# Engineering a nanobody against a GCN5-related N-acetyltransferase

The target was a GCN5-related N-acetyltransferase from Flavobacteriaceae.

Target sequence: MKIIAETNRLILRNITESDAQDLFELDSNPKVHEFLGNNPVKHIDECKAYINSIKEQYKSSGMGRIAVIKKDTHEFIGWSGIKYEQNLRKEFNYYDMGYRLKEKFWGKGYATEAALASLDYGFKDLKLEEINAAADINHIASNTILKKIGMEHSGTFEYKGTVCNWYKIINSIP

Starting nanobody, numbered sequentially rather than by an antibody scheme: EVQLVESGGGVVQPGGSLRLSCVASRIDLSNYYRAWYRQTPGNQRDWLATIFFSGSTIYADSVKGRFTVSRDNAKNTVYLQMNSLRPEDTALYYCRDLIYDYWGQGTLVTVSS

Backbone model:
């Protein structure tokens, strides 16, 4: 198991095949997908395929989404991390910060904590110069977190009929 | 009840220095996830700097190279060292806990001759 980052309450590590059931619990919940096109996962095989795609991202770009683990209980609570995104913006590719937590862990600051750890890793260890994020303009919680972690609102764009806010943060780690 | 208390503000001449402190009281708030902001009259609070759990820090362009964030975990305190101060740095300075989303009441910094 490769530990990518550590916080006060969380360990962030590479996603492995043993995470398939937890990813299914996460992504089969319709509330988790409300602002992601309302297409929750229906079969665990979709999660196994997702894990394979993440492993390919690790190999091809040296980065990808990572598992968020509660230190005290060892529970998998979701994923976070930086991904080289090539399909969301027509105009360019970018390094995307994202996160997704199981519903039972919402409202406890875990998403903010995981996002901050992911930004730190992206800047300090991956040496990225700019990290971006996108969120559905109507997703209040996501937009609030992105602003709170220091990202600057830098416009809007449309993706498959949904208007998204665009966010940017620049590396100033020496 | 949780409180963040900023201190160390005051009046200083251009080119001077000040060190602000942000202390958590009444419960053990982690000092790992704090940010500094400032606000001038009639404007929103502007982000200045964040300290990460690892101890890494990032800064807004307007203060990069002049301001430094540090922390003392034993005292549950985060500091903002402000050097080479300019009149445009005059503002109310706030610390914010990013996890539990608390703000301090602010400490005033005035840079004037």

Binding was never measured, and every structure and effect described here came from computational prediction.

## Design 1: p.Tyr33Phe + p.Ile58Leu

The substitutions p.Tyr33Phe + p.Ile58Leu were predicted to be tolerated, leaving binding about the same. In the binder's CDR1 loop, Tyr33 had hydrogen-bonded to target Glu113 and the backbone of target Asn8. Phenylalanine, lacking the hydroxyl, rested against target Thr7 and Leu116 instead. In CDR2, Leu58 kept the contact with target Phe123 and also reached Ile169, Asn171 and Ser172. Added packing may have offset the lost hydrogen bonds. The starting nanobody remained the parent sequence.

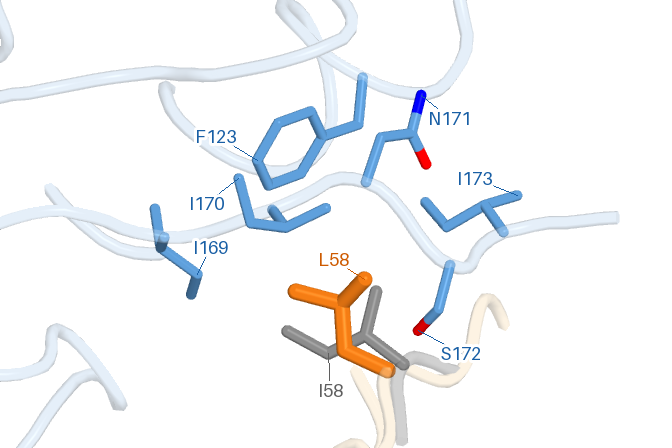
The p.Ile58Leu site beside target Phe123 and Ile169 to Ile173, with the old side chain in gray, the new one in orange and target residues in blue. Throughout, dashed lines are the polar contacts of just the one model drawn; the text counts only contacts that most of the models share.

## Design 2: p.Ser30Lys + p.Ser56Ile

Introducing p.Ser30Lys + p.Ser56Ile was expected to enhance affinity. In CDR1, Ser30 had made no consistent contact, whereas Lys30 hydrogen-bonded through its backbone to target Asn8. In CDR2, position 56 exchanged a hydrogen bond to target Asp120 for contact with target Phe123, whose ring suits a nonpolar partner.

The binder also shifted. Its Asn31 gained hydrogen bonds to target Glu6 and Asn8, and its Tyr33 left target Asn8 and Glu113 to bond with Asp120. Either substitution could have been responsible, and both were carried into the new parent sequence.

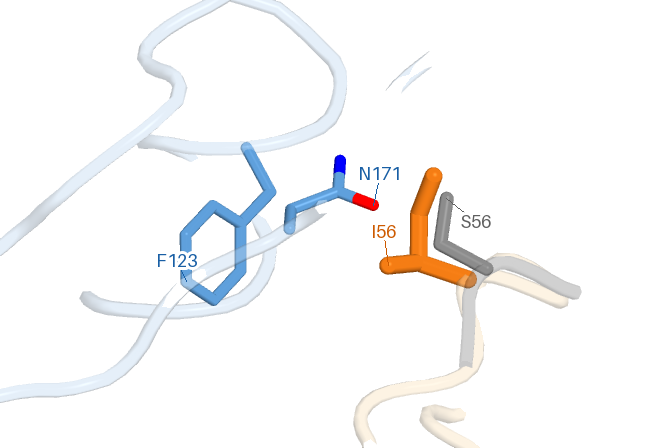
The p.Ser56Ile site near target Phe123 and Asn171, with the old binder superimposed on the new pose.

## Design 3: p.Leu98Trp

The CDR3 substitution p.Leu98Trp was predicted to weaken binding greatly. Leucine had lain against target Leu116 and Lys148; tryptophan kept Leu116 but met Ile149 and Gly150 in place of Lys148. Although some contacts formed elsewhere, binder Asn31 lost its hydrogen bonds to target Glu6 and Asn8. The bulky indole may have fitted only at the expense of CDR1, and leucine was retained.

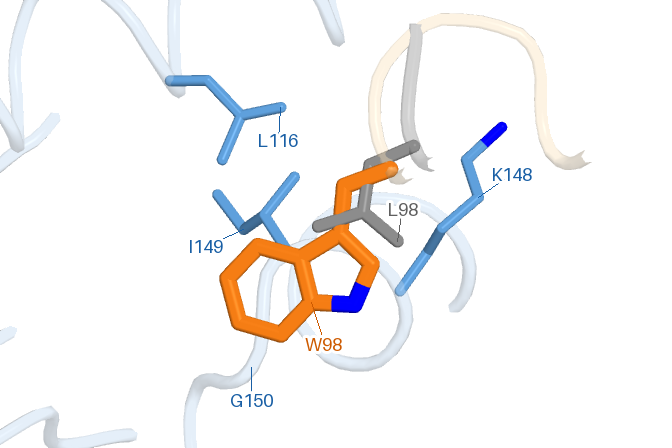
The p.Leu98Trp site with target Leu116, Lys148, Ile149 and Gly150.

## Design 4: p.Ile56Met

With p.Ile56Met, predicted binding was weaker. Methionine still touched target Phe123, but binder Asn31 lost its hydrogen bonds and binder Tyr33 no longer packed against target Asp120. Hydrophobicity alone was apparently insufficient, and the more rigid, branched isoleucine may have seated the binder better. The parent sequence was kept.

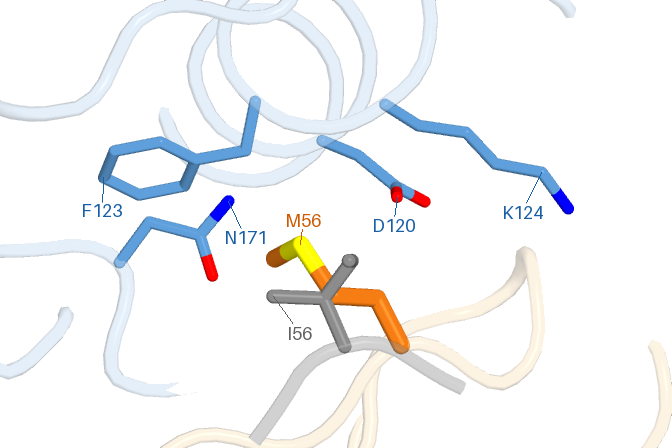
The p.Ile56Met site with target Asp120, Phe123, Lys124 and Asn171.

## Design 5: p.Tyr33Leu + p.Ser54Lys

The combination p.Tyr33Leu + p.Ser54Lys was predicted to be severely damaging and was discarded. In the parent sequence, Tyr33 and the CDR2 residue Ser54 both hydrogen-bonded to target Asp120, while touching target Leu116 and Lys124, respectively. The variant could not be placed reliably, so its contacts were unknown. Removing both hydroxyl groups from around the aspartate was a plausible cause.

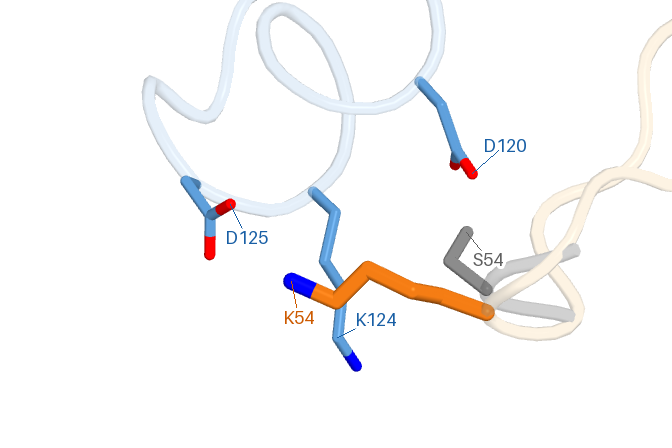
The p.Ser54Lys site near target Asp120, Lys124 and Asp125, with the variant superimposed on the parent's pose.

## Design 6: p.Thr50Ser + p.Ser54Lys

The design carrying p.Thr50Ser + p.Ser54Lys was expected to be a much weaker binder. Position 50 in CDR2 had no persistent target contact with either side chain. Lys54 kept the backbone hydrogen bond to target Asp120 and formed a salt bridge with target Asp125, but serine's side-chain bond to Asp120 was gone. Binder Asn31 also lost its hydrogen bonds, and binder Phe52 lost contact with target Phe123. The salt bridge apparently could not compensate, and neither substitution was kept.

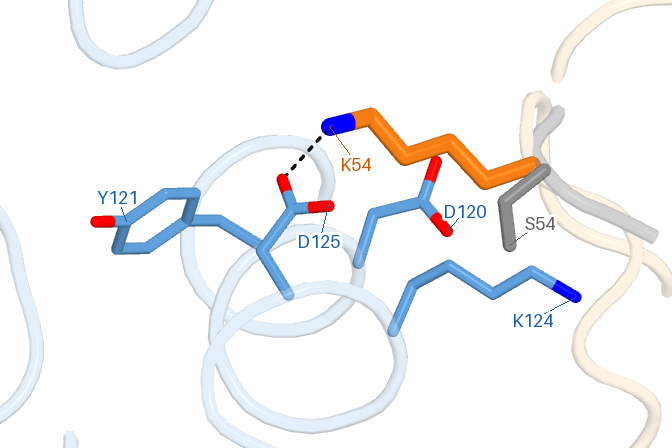
The p.Ser54Lys site with target Asp120, Tyr121, Lys124 and Asp125.

## Design 7: p.Asn31Tyr + p.Ile56Tyr

Together, p.Asn31Tyr + p.Ile56Tyr were expected to reduce affinity. Asn31 had engaged target Glu6, Thr7 and Asn8, whereas Tyr31 found no stable partner. Tyr56 extended beyond target Phe123 to Lys124, Ile173 and Asn171, hydrogen-bonding to the last. However, the bond from binder Tyr33 to target Asp120 disappeared, as did the salt bridge from binder Asp101 to target Lys148. These losses seemed to outweigh the broader contact at position 56, and the parent sequence stood.

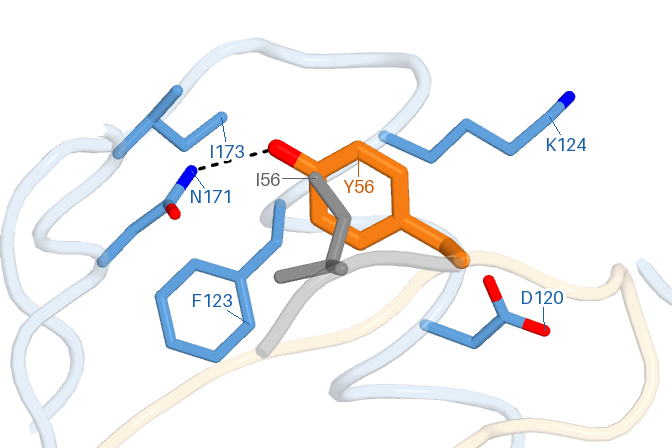
The p.Ile56Tyr site with target Phe123, Lys124, Asn171 and Ile173.

## Design 8: p.Ser54His + p.Ile56Val

For p.Ser54His + p.Ile56Val, predicted binding was far weaker, and no reliable complex emerged. Histidine replaced the small hydroxyl side chain at target Asp120 with a ring, while valine shortened the group facing target Phe123. Crowding at position 54 would be consistent with the lysine designs, although no contacts were available to confirm it. The pair was dropped.

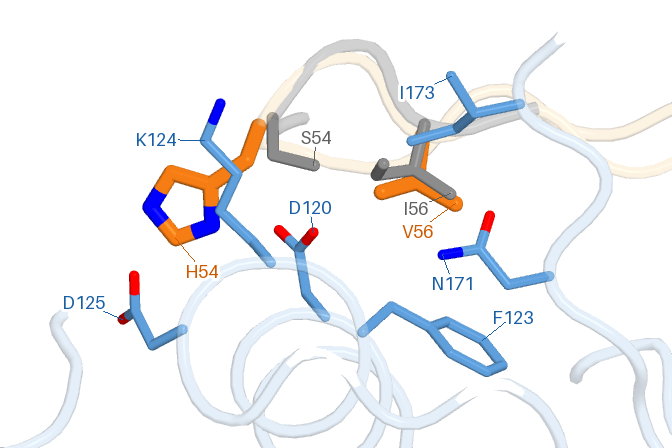
The p.Ser54His + p.Ile56Val sites with target Asp120, Phe123, Lys124 and neighboring residues.

## Design 9: p.Ile56Val + p.Ile99Gly

The pair p.Ile56Val + p.Ile99Gly was predicted to weaken binding. Valine maintained contact with target Phe123. In CDR3, Ile99 had leaned on target Glu113, whereas glycine only grazed target Arg9. Both substitutions removed nonpolar surface, and glycine may also have loosened the loop. Although binder Asn31 gained a hydrogen bond to the backbone of target Thr7, the parent sequence remained ahead.

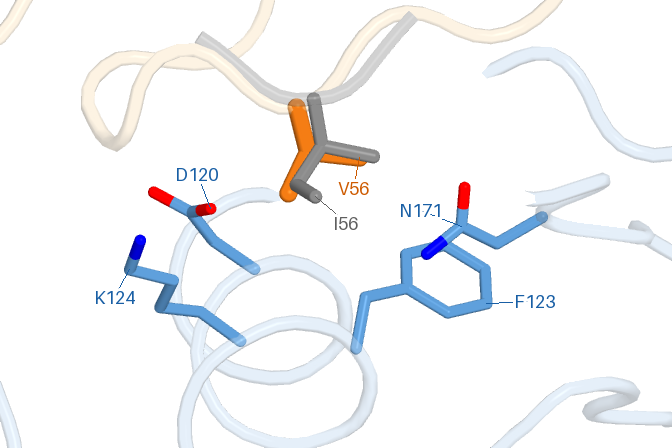
The p.Ile56Val site with target Asp120, Phe123, Lys124 and Asn171.

## Design 10: p.Ile58Thr + p.Tyr100Asn

The substitutions p.Ile58Thr + p.Tyr100Asn were predicted to be advantageous. Ile58 had touched target Ile169 and Asn171, and the smaller threonine kept only Ile169. In CDR3, Tyr100 had brushed target Asn8 and Arg9, while Asn100 made no lasting contact.

The gains lay at other positions. Binder Thr57 formed a backbone-to-backbone hydrogen bond with target Ser172, binder Tyr59 settled against that serine, and the backbone of binder Asp61 bonded to target Glu152, although binder Asn31 lost its bond to target Asn8. Threonine may have let CDR2 approach more closely, but its effect was not isolated. Both substitutions entered the parent sequence.

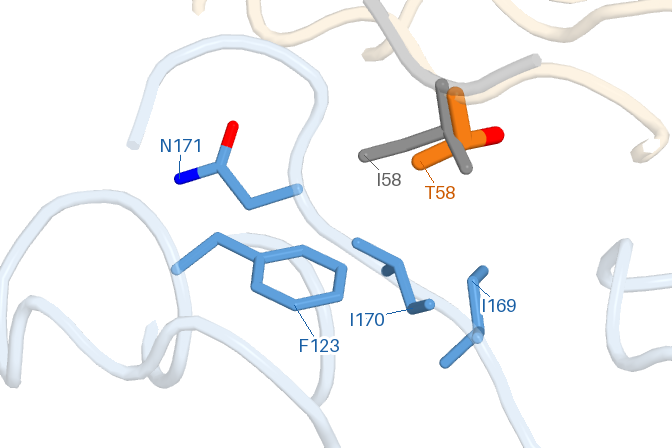
The p.Ile58Thr site with target Phe123, Ile169, Ile170 and Asn171.

## Design 11: p.Phe52Tyr

In CDR2, p.Phe52Tyr was expected to reduce affinity sharply. Phe52 had occupied a largely hydrophobic patch formed by target Leu116, Leu119, Asp120, Phe123 and Ile169. Tyrosine lost Leu116 and Ile169, and the salt bridge between binder Asp61 and target Lys168 broke. The added hydroxyl found no hydrogen-bond partner on the target and was probably costly to bury. Phenylalanine stayed.

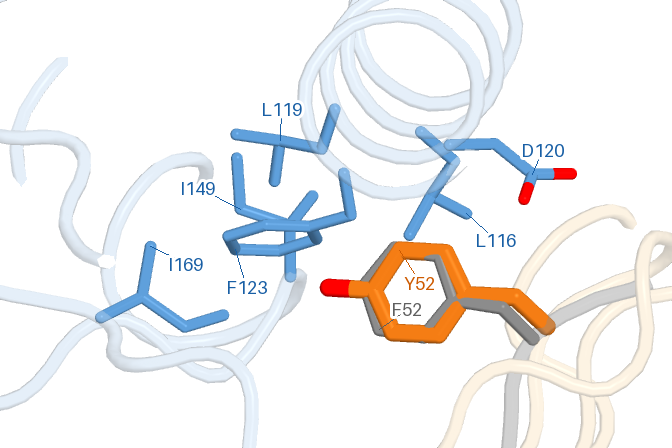
The p.Phe52Tyr site with target Leu116, Leu119, Asp120, Phe123, Ile149 and Ile169.

## Design 12: p.Ser54Asn + p.Ile99Met

With p.Ser54Asn + p.Ile99Met, the nanobody was expected to be a far weaker binder. Ser54 had engaged target Asp120 and Lys124, and Ile99 target Glu113, but the variant had no dependable binding geometry for comparison. Asparagine can donate hydrogen bonds, so serine's small size may have mattered too, though methionine could have contributed to the loss. Neither substitution was adopted.

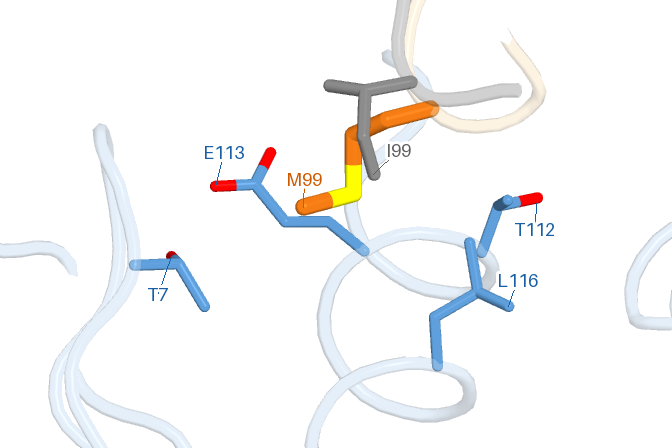
The p.Ile99Met site near target Thr7, Thr112, Glu113 and Leu116, with the variant superimposed on the parent's pose.

## Design 13: p.Tyr59Arg

The CDR2 substitution p.Tyr59Arg was predicted to strengthen binding. Tyrosine had rested on target Ser172, whereas arginine only skimmed target Glu152, Ile170 and Ser172, so its own contacts explained little. Its positive charge may have eased repulsion between binder Asp61 and target Glu152. Elsewhere, binder Asn31 regained its backbone bond to target Asn8, and binder Ile56 and Thr58 picked up target Lys124 and Phe123, respectively. This design became the parent sequence.

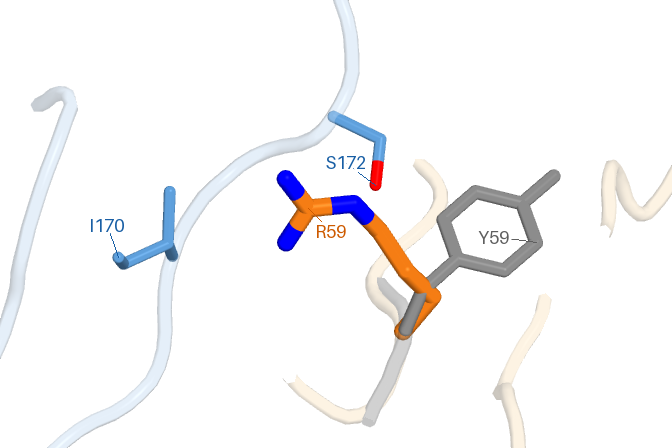
The p.Tyr59Arg site with target Ile170 and Ser172.

## Design 14: p.Phe52Glu

The substitution p.Phe52Glu was predicted to be highly damaging and was rejected. Phenylalanine had contacted target Leu116, Leu119 and Asp120, but the variant's position was uncertain. A carboxylate would probably be unfavorable here, both shielded from water by the leucines and repelled by the aspartate.

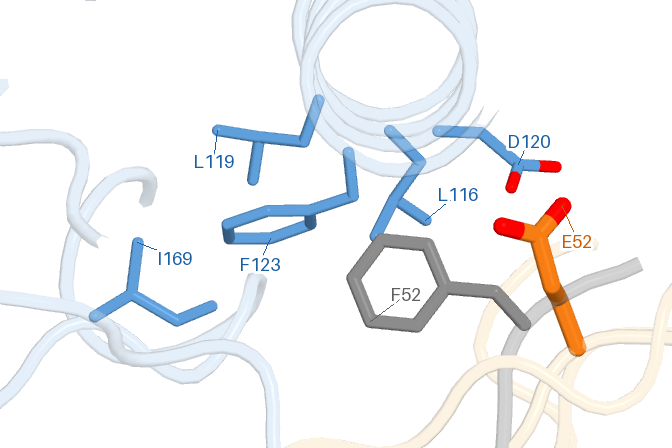
The p.Phe52Glu site near target Leu116, Leu119, Asp120, Phe123 and Ile169, with the variant superimposed on the parent's pose.

## Design 15: p.Tyr33Asp + p.Thr57Leu

After p.Tyr33Asp + p.Thr57Leu, predicted binding was much weaker. Asp33 still touched target Leu116 but lost tyrosine's packing and hydrogen bond with target Asp120, which it may also have repelled. In CDR2, Leu57 preserved the backbone pairing with target Ser172 but lost a further hydrogen bond to that residue. Binder Asn31 also lost its contacts with target Thr7 and Asn8. The two substitutions' effects could not be separated, and the parent sequence was unchanged.

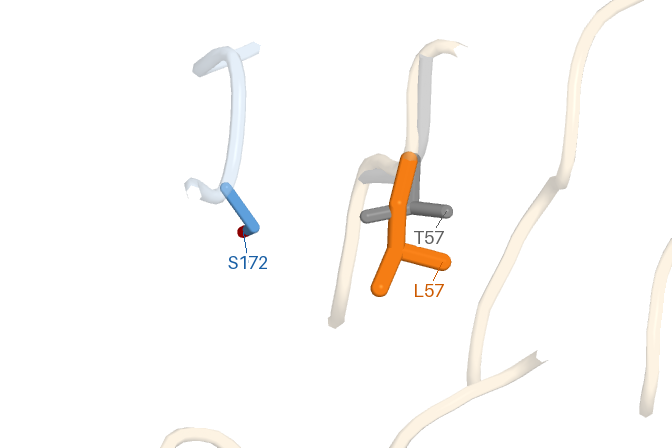
The p.Thr57Leu site beside target Ser172.

## Design 16: p.Phe52Leu

Introducing p.Phe52Leu was expected to reduce affinity greatly. Leucine retained contact with target Asp120 but no longer reached Leu116 or Leu119. Binder Tyr33 also lost its hold on target Asp120, although binder Leu98 gained contact with target Lys148. A smaller aliphatic group apparently could not fill the space of the flat ring, so phenylalanine was kept.

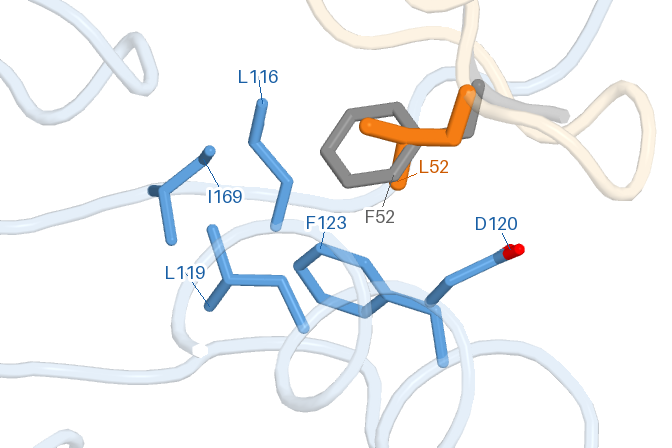
The p.Phe52Leu site with target Leu116, Leu119, Asp120, Phe123 and Ile169.

## What the predictions favored

Design 13 was the best overall, with predicted binding far stronger than that of the starting nanobody and a confidently modelled interface. It carried p.Ser30Lys + p.Ser56Ile + p.Ile58Thr + p.Tyr59Arg + p.Tyr100Asn.

Final sequence: EVQLVESGGGVVQPGGSLRLSCVASRIDLKNYYRAWYRQTPGNQRDWLATIFFSGITTRADSVKGRFTVSRDNAKNTVYLQMNSLRPEDTALYYCRDLINDYWGQGTLVTVSS

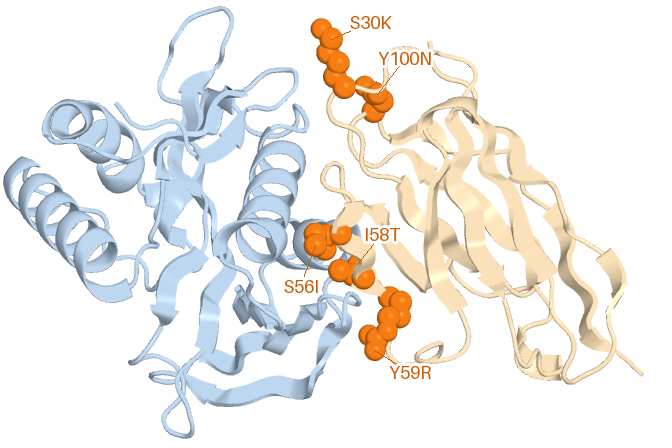
The final complex, with the target in pale blue, the binder in pale orange and side chains that differ from the start as orange spheres.

The predictions favored a binder centered on the target helix running through Leu116 to Lys124. The clearest preference was for phenylalanine at binder position 52, against target Leu116 and Leu119. Beside it, binder Tyr33 and the small Ser54 supplied hydroxyl groups to target Asp120, although neither was ever substituted alone. Isoleucine at binder position 56 suited target Phe123, and leucine at 98 suited target Leu116.

Around this core, the favored binder placed Asn31 at target Thr7 and Asn8, Ile99 at target Glu113, and the Thr57 backbone at target Ser172, followed by a compact Thr58 and a positive Arg59. Binder Asp61 and Asp101 formed salt bridges with target Lys168 and Lys148, respectively.

The predictions argued against a more polar, charged or smaller residue at binder position 52, methionine at 56 and tryptophan at 98. Paired substitutions also cautioned against enlarging Ser54 or removing the aromatic ring at 33. New contacts were generally a poor trade when they cost the hydrophobic fit of Phe52 or the hydrogen bonds from Tyr33 and Ser54 to target Asp120.